# A minibinder for a Sphingobacterium single-stranded DNA-binding protein

The target is single-stranded DNA-binding protein from Sphingobacterium.

Target sequence: MQHLTARVTQDARVKTFENGRSVVNFKVVKNRYYKNKEGKRIEQAEFFQCSYWRTAKIAPYITKGQVVELLGEPSADCYIGIDGKPVPVMRLKVNEIIFHSAQKKAEEKSTDNTNKNTAESSDDLPF

Starting binder: SNREMKRIFKLLRRALRKAKTREQAKSILTALQAFRMIVEGSKELRKEYRALKRRIKKAIKELQ

The two are predicted to dock like this:
């Protein structure tokens, strides 16, 4: 059982199977920063492919940019890509989700404000 | 599982033997580090992880 606090990188998607079961799929990233002995900042981004099987009702709350706490079972894989580079895959079968700062986004949020949101622009996704 | 990670370590060691450039060796290090969280729960896996990390870092220093 793994506990992980991470940021959602894309809105969750729901897949429904022929037997009526659904899975909520989403990706998260955990950024870690440390300094080596020379004071150089080292950044490590860890990506997890998450699946949640308990209910599809939570999918609207799992949106890009949200910070979530996850409790789940991890698994790993790796393959060699076409360019010869290894491609690591981390998966998490999520048992529990805790939303930080989450609100009921499934309720018709019709905030159409044109407030200038500026330009904190340049924030590339850290994944 | 230990079996999953041992297979992944073997794959990465094979890739390291084939690495001809510093960039290739660095890509192997980046891939290894993606599994740091999953190895923390096993003393055996941590030992293999650290040994492989040292070998990759040595290769990075020696390659162009």
């Amino acid at each position: 059982m793994q506990h992980l606090t991470a940021r959602v990188t894309q809105d969750a998607r729901v897949k429904t199977f022929e037997n009526g079961r659904s899975v909520v799929n989403f990706k998260v990233v955990k950024n870690r920063y440390y300094k080596n002995k020379e004071g150089k900042r080292i950044e490590q981004a860890e990506f997890f492919q998450c699946s949640y099987w308990r209910t599809a009702k939570i999918a609207p709350y799992i949106t890009k940019g949200q910070v979530v706490e996850l409790l789940g079972e991890p698994s790993a894989d790796c393959y060699i890509g076409i360019d010869g580079k290894p491609v690591p895959v981390m998966r998490l079968k999520v048992n529990e989700i805790i939303f930080h700062s989450a609100q009921k986004k499934a309720e018709e949020k019709s905030t159409d404000n044109t407030n200038k949101n500026t330009a904190e622009s340049s924030d590339d996704l850290p994944f | 599982s230990n079996r999953e990670m041992k297979r992944i370590f073997k794959l990465l060691r094979r890739a390291l033997r084939k690495a001809k450039t510093r960039e290739q060796a660095k890509s192997i290090l980046t891939a290894l580090q993606a599994f740091r969280m999953i190895v923390e729960g096993s003393k055996e896996l941590r030992k293999e992880y650290r040994a492989l990390k040292r070998r990759i870092k040595k290769a990075i220093k020696e390659l162009q």

Every structure and outcome here is a computer prediction of the interface, not a laboratory measurement.

## The face of helix 2

F35R is predicted to be highly unfavorable for binding. In the starting design, our first baseline, F35 on binder helix 2 rests against target A76, D77, C78, P88 and M90. With arginine, the model finds no reliable placement for the binder. A charged group probably suits this largely nonpolar patch much less well than an aromatic ring.

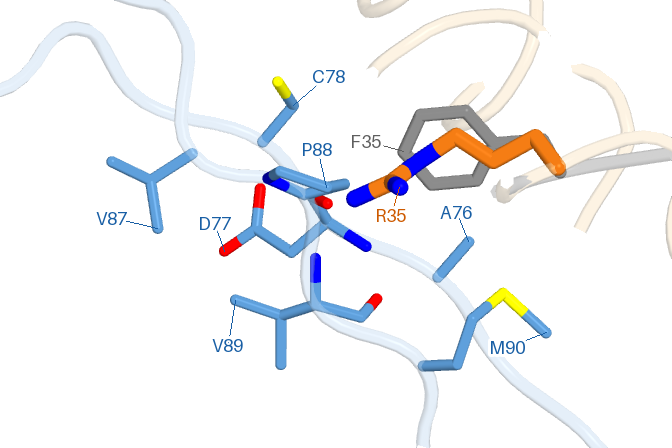
F35R overlaid on the baseline pose near target C78, P88 and M90, with the old side chain gray, the new one orange and target residues blue. Dashes in these pictures mark polar contacts in a single prediction; the text counts only contacts that most of the models share.

Our model suggests that Q33E does not affect recognition of the target. Binder Q33 only grazes target Q44 and E46, and glutamate keeps no consistent contact, so there seems to be little to lose. The baseline stays.

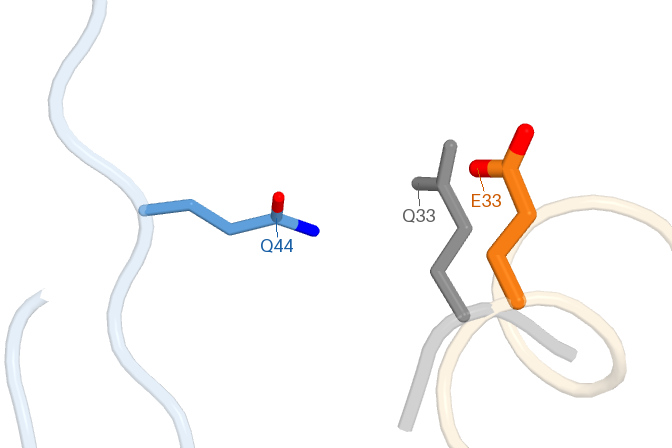
Q33E beside target Q44.

Together, I28V, M37P and I38T appear to have no effect on predicted binding. Valine preserves the contact with target P86. Proline gives up target Q2 and F48 and just brushes E46, while threonine trades packing against target P74, S75 and M90 for light contact with A76 and M90. Binder R36 also loses its salt bridge to target E46. These contacts seem dispensable, but the variant is not kept.

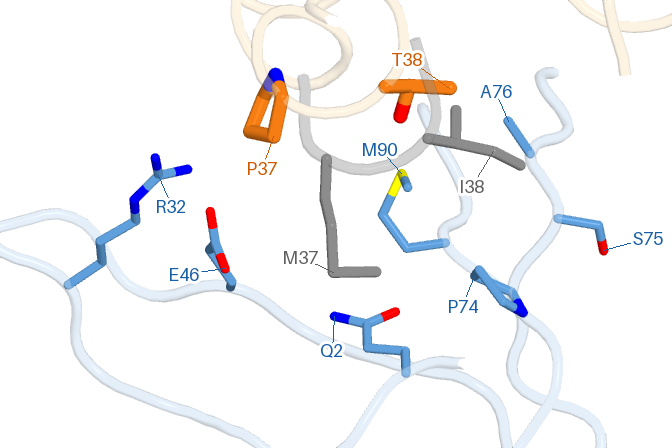
I38T and M37P near target Q2, E46, P74, S75 and M90.

The combination of A31E, R36I and M37I is strongly unfavorable for predicted binding, leaving no dependable pose. Binder A31 lies against target P86 and P88, where a carboxylate may be hard to accommodate. R36I removes the charge that pairs with target E46, though also a possible repulsion from target R32, and M37I alters the side chain meeting target Q2 and F48. No single change can be blamed.

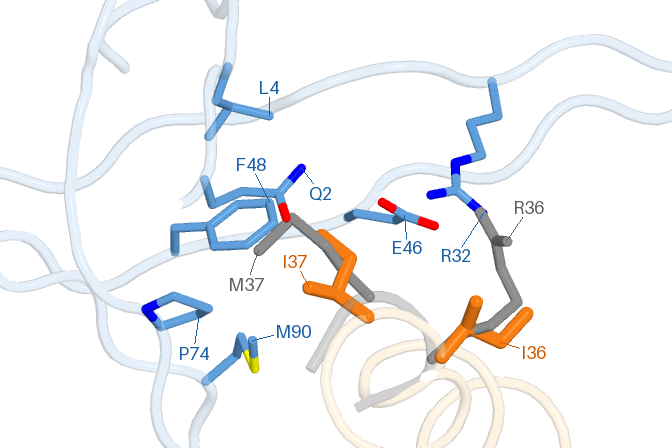
M37I and R36I near target Q2, R32, E46 and F48.

Our model suggests that M5A, A31H and A34R together severely hinder recognition, and it cannot settle on a complex. Binder M5, on helix 1, hardly reaches target A76, whereas A31 and A34 both sit against target P88. Crowding that close fit with large polar groups is a plausible cause.

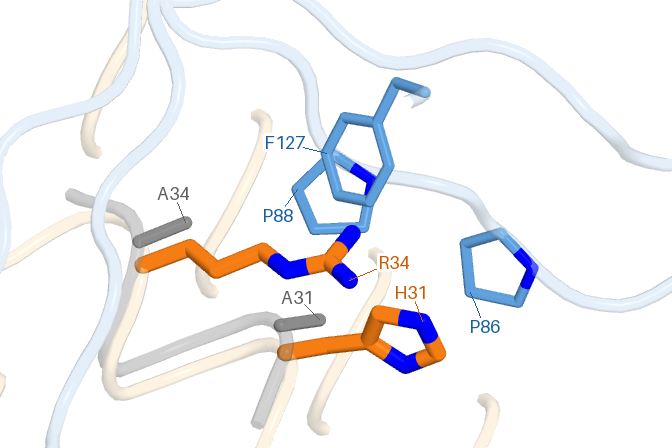
A31H and A34R near target P86, P88 and F127.

## The contacts along target P74 to C78

I8F appears to impair modelled binding greatly. On binder helix 1, I8 lies across target A76, D77 and C78, and with phenylalanine no convincing pose remains. Both residues are hydrophobic, so the likely problem is the size and shape of the rigid ring.

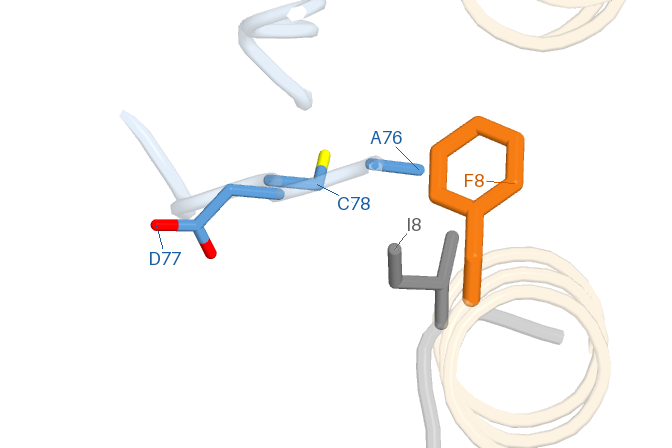
I8F beside target A76, D77 and C78.

I38L is neutral for predicted binding. Leucine retains target M90 but releases P74 and S75. Binder E4 now meets target S75, binder M37 exchanges target Q2 for K30 and E46, and binder F35 leaves target D77. The contacts rearrange without a net benefit, and the baseline is unchanged.

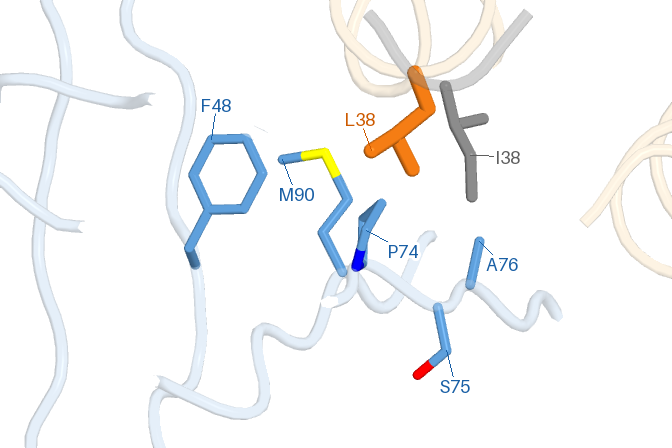
I38L near target F48, P74, S75, A76 and M90.

Our model suggests that I8V, A34N and I38Q jointly hinder recognition. The shorter valine holds target D77 and C78 but no longer reaches A76. Asparagine stays on target P88, and glutamine keeps only M90. Despite some new contacts elsewhere, binder R7 loses its salt bridge to target D77, and binder F35 leaves target D77 and C78. Looser packing and polar amides against nonpolar residues could both contribute.

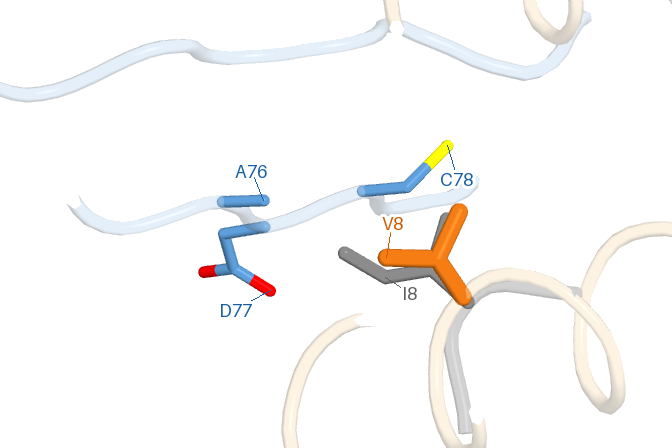
I8V beside target A76, D77 and C78.

Made together, F35K, M37Y and I38W appear to impair predicted binding severely, with no trustworthy pose. Lysine, like arginine earlier, replaces the ring that covers target P88 and M90 with a charge, which could be enough to explain the result. We cannot separate out the effects of tyrosine near target F48 or bulky tryptophan near target P74 and S75.

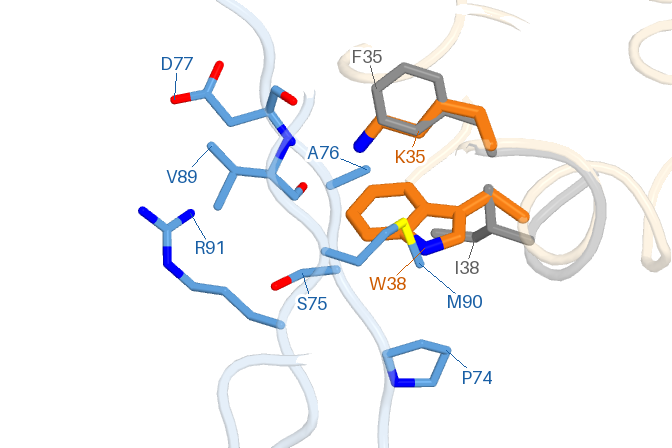
F35K and I38W overlaid on the baseline pose near target P74, S75, A76, D77 and M90.

## The surface from target Q44 to P86

Q33D is predicted to be neutral for binding. Aspartate keeps only a glancing contact with target Q44. The salt bridge from binder R36 to target E46 disappears, as does the contact of binder I38 with target P74, at no evident cost. The side chain at binder position 33 again seems unimportant, and the baseline stands.

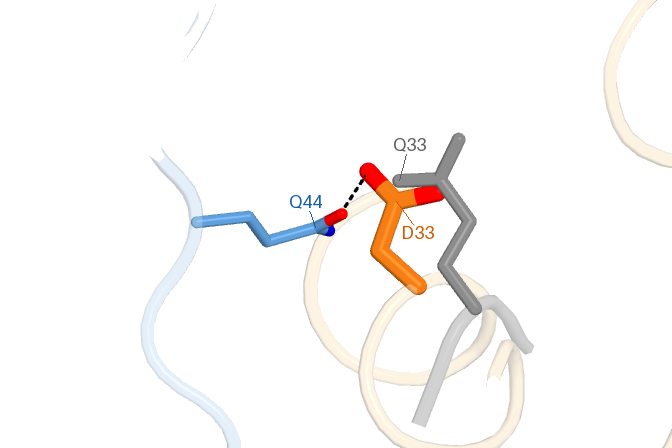
Q33D beside target Q44.

Our model suggests that L12M, S27T and I28K in combination hinder recognition. Binder L12 rests on target P86, but methionine finds no steady partner. Threonine remains against target K85, while lysine keeps P86 and adds a hydrogen bond to the backbone of target G84. Binder E23 loses its salt bridge to target K85. The new hydrogen bond apparently fails to make up for the losses.

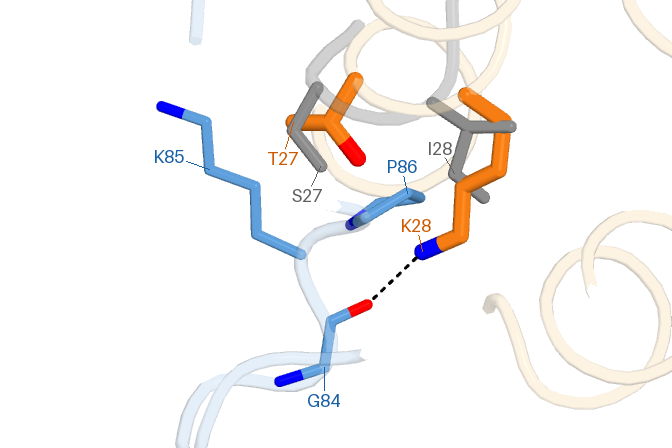
S27T and I28K near target G84, K85 and P86.

The set I8A, Q33M and A34V appears to impair modelled binding. Alanine scarcely reaches target D77 and C78, methionine has no stable contact, and valine adds target M90 to P88. Helix 1 gains contacts with target S75, A76 and Y79, but binder F35 leaves target D77 and C78, as it did in the variant containing I8V. An underfilled position 8 is a reasonable suspect, although both variants also change A34.

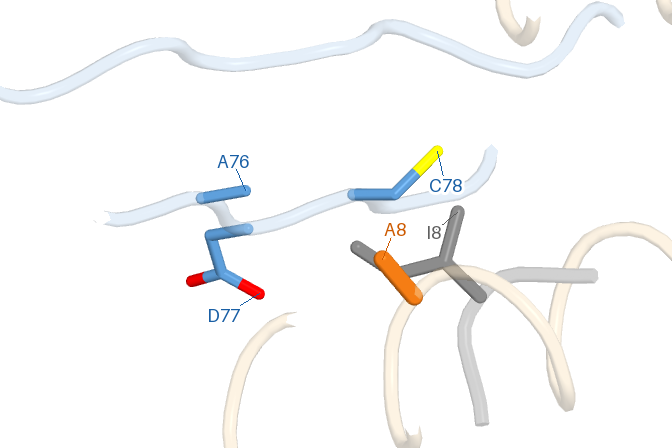
I8A beside target A76, D77 and C78.

I28L is neutral for predicted binding and is not retained. Leucine meets target P86 as isoleucine does, although binder L12 loses that contact. Binder R36 swaps its salt bridge with target E46 for a hydrogen bond to target Q44. Position 28 seems to accept several aliphatic shapes.

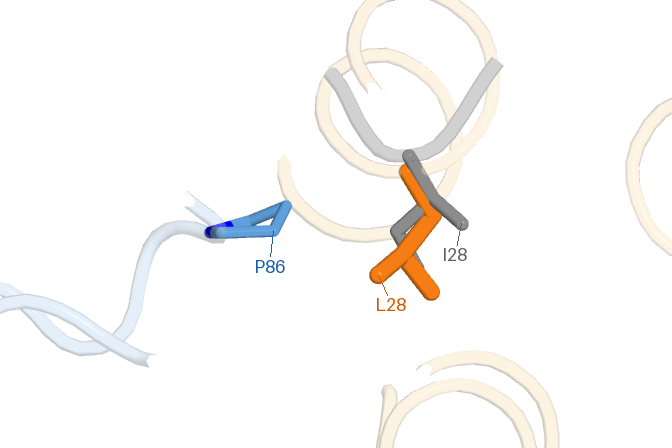
I28L beside target P86.

Our model suggests that A15Y, A31L and F35I together greatly hinder recognition, yielding no reliable complex. Binder A15, on helix 1, only skims target I80, and tyrosine is much larger. Leucine adds bulk against target P86 and P88, while isoleucine removes the broad ring beside target M90. These replacements are all largely hydrophobic, which suggests that shape matters as well as polarity.

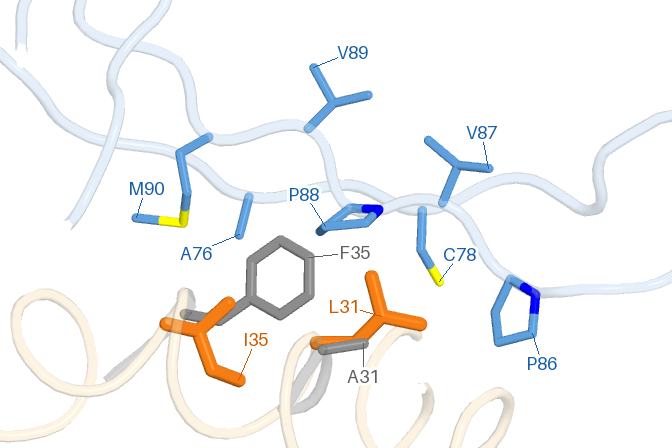
F35I and A31L near target A76, C78, P86, P88 and M90.

## The center and edges of the interface

I38A appears to improve predicted binding to the target. Alanine keeps target M90 and releases P74 and S75, while binder E4 gains contact with target S75 and binder R36 with target R32. A small side chain may let the helices settle more comfortably. The contacts do not fully explain the gain, since the neutral I38L makes similar exchanges. This variant becomes the baseline.

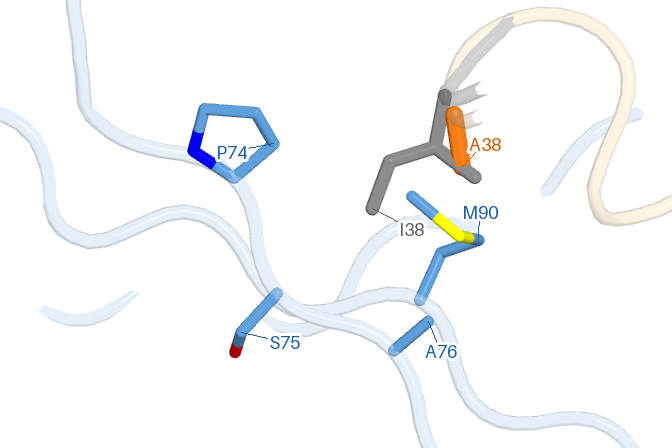
I38A near target P74, S75, A76 and M90.

L12K is predicted to be very unfavorable for binding. Binder L12 covers the nonpolar ring of target P86, and with lysine the binder has no well-defined pose. The cost of shielding a charge from water is a likely reason.

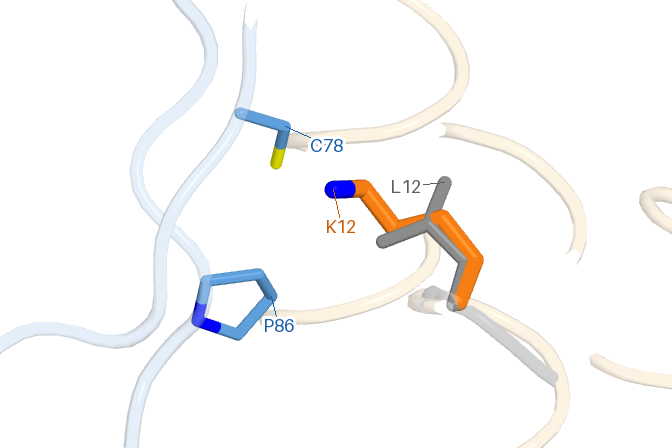
L12K overlaid on the baseline pose near target C78 and P86.

Our model suggests that E4D, A15L and M37F together enhance recognition of the target. Aspartate keeps the hydrogen bond to the backbone of target A76 and packs against that residue instead of S75. Leucine reaches target I80 and P86, where alanine has no steady contact. Phenylalanine leaves target Q2 and F48 for a broad surface formed by R32, Y33, Y34, Q44 and E46, whose tyrosines and long side chains plausibly suit a flat ring.

Nearby, binder R36 meets target Y34, and both R36 and the backbone of binder Q33 form hydrogen bonds to target Q44. Binder I28 leaves target P86, and binder F35 leaves target D77 and C78, so that loss of F35 contacts need not be harmful. The wider interface probably explains the gain, though no change can be credited alone. All three join I38A in the baseline.

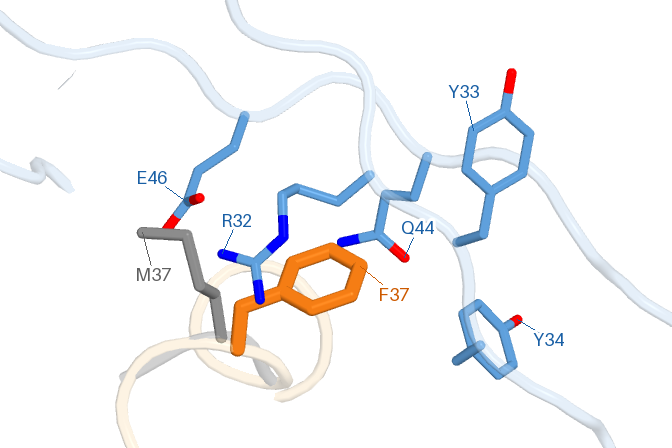
M37F near target R32, Y33, Y34, Q44 and E46, with the old binder overlaid on the new pose.

In combination, A31W, A34W and R36V appear to impair modelled binding drastically, leaving no credible pose. The tryptophans replace alanines that fit closely against target P86 and P88, so clashes are likely. Valine also cannot supply the hydrogen bond from binder R36 to target Q44.

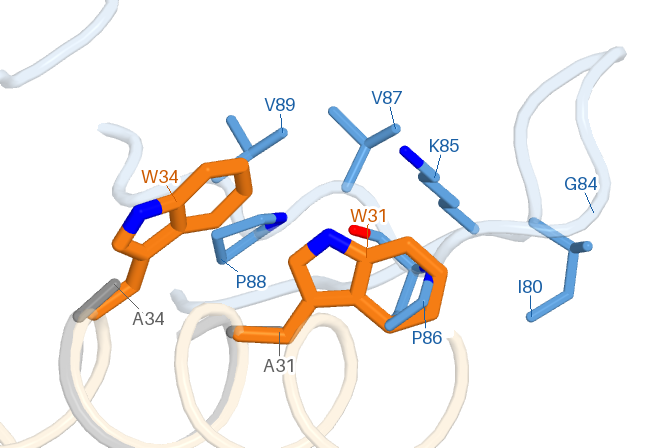
A34W and A31W overlaid on the baseline pose near target I80, K85, P86 and P88.

L12F is neutral for predicted binding. Phenylalanine keeps target P86 and also reaches C78, but the added contact brings no clear advantage. Binder position 12 seems to have room for a ring, unlike position 8. The baseline retains leucine.

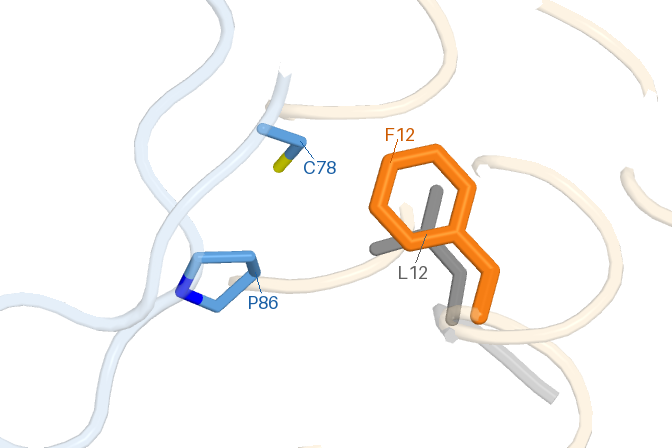
L12F beside target C78 and P86.

## The whole interface

The best design carries E4D, A15L, M37F and I38A. It is predicted to bind far better than the starting design, and its interface is modelled with confidence.

Final binder: SNRDMKRIFKLLRRLLRKAKTREQAKSILTALQAFRFAVEGSKELRKEYRALKRRIKKAIKELQ

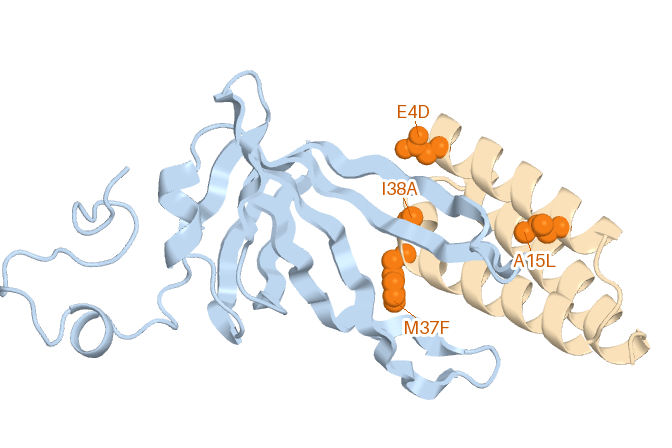
The final complex, with the target pale blue, the binder pale orange and side chains that differ from the start as orange spheres.

The predictions favor a closely fitted nonpolar core along the target's strands. On binder helix 1, that means isoleucine at 8 against target A76 to C78, and leucine or phenylalanine at 12 against target P86. On helix 2, it means phenylalanine at 35 over target A76, P88 and M90, with alanine at 38. Alanine also seems safest at 31 and 34, against the target prolines, although larger residues there are only tested alongside other changes.

Around this core, the predictions favor binder L15 against target I80 and P86, F37 against target R32 to Y34, and D4 at the backbone of target A76, taken as a group. The final model also pairs binder E23 with target K85, E40 with target R32, and R36 with target Q44. Binder positions 28 and 33 tolerate conservative changes. The predictions argue against positive charge at 12 or 35, a bulky ring at 8 and, more tentatively, shrinking 8 or enlarging 31 and 34.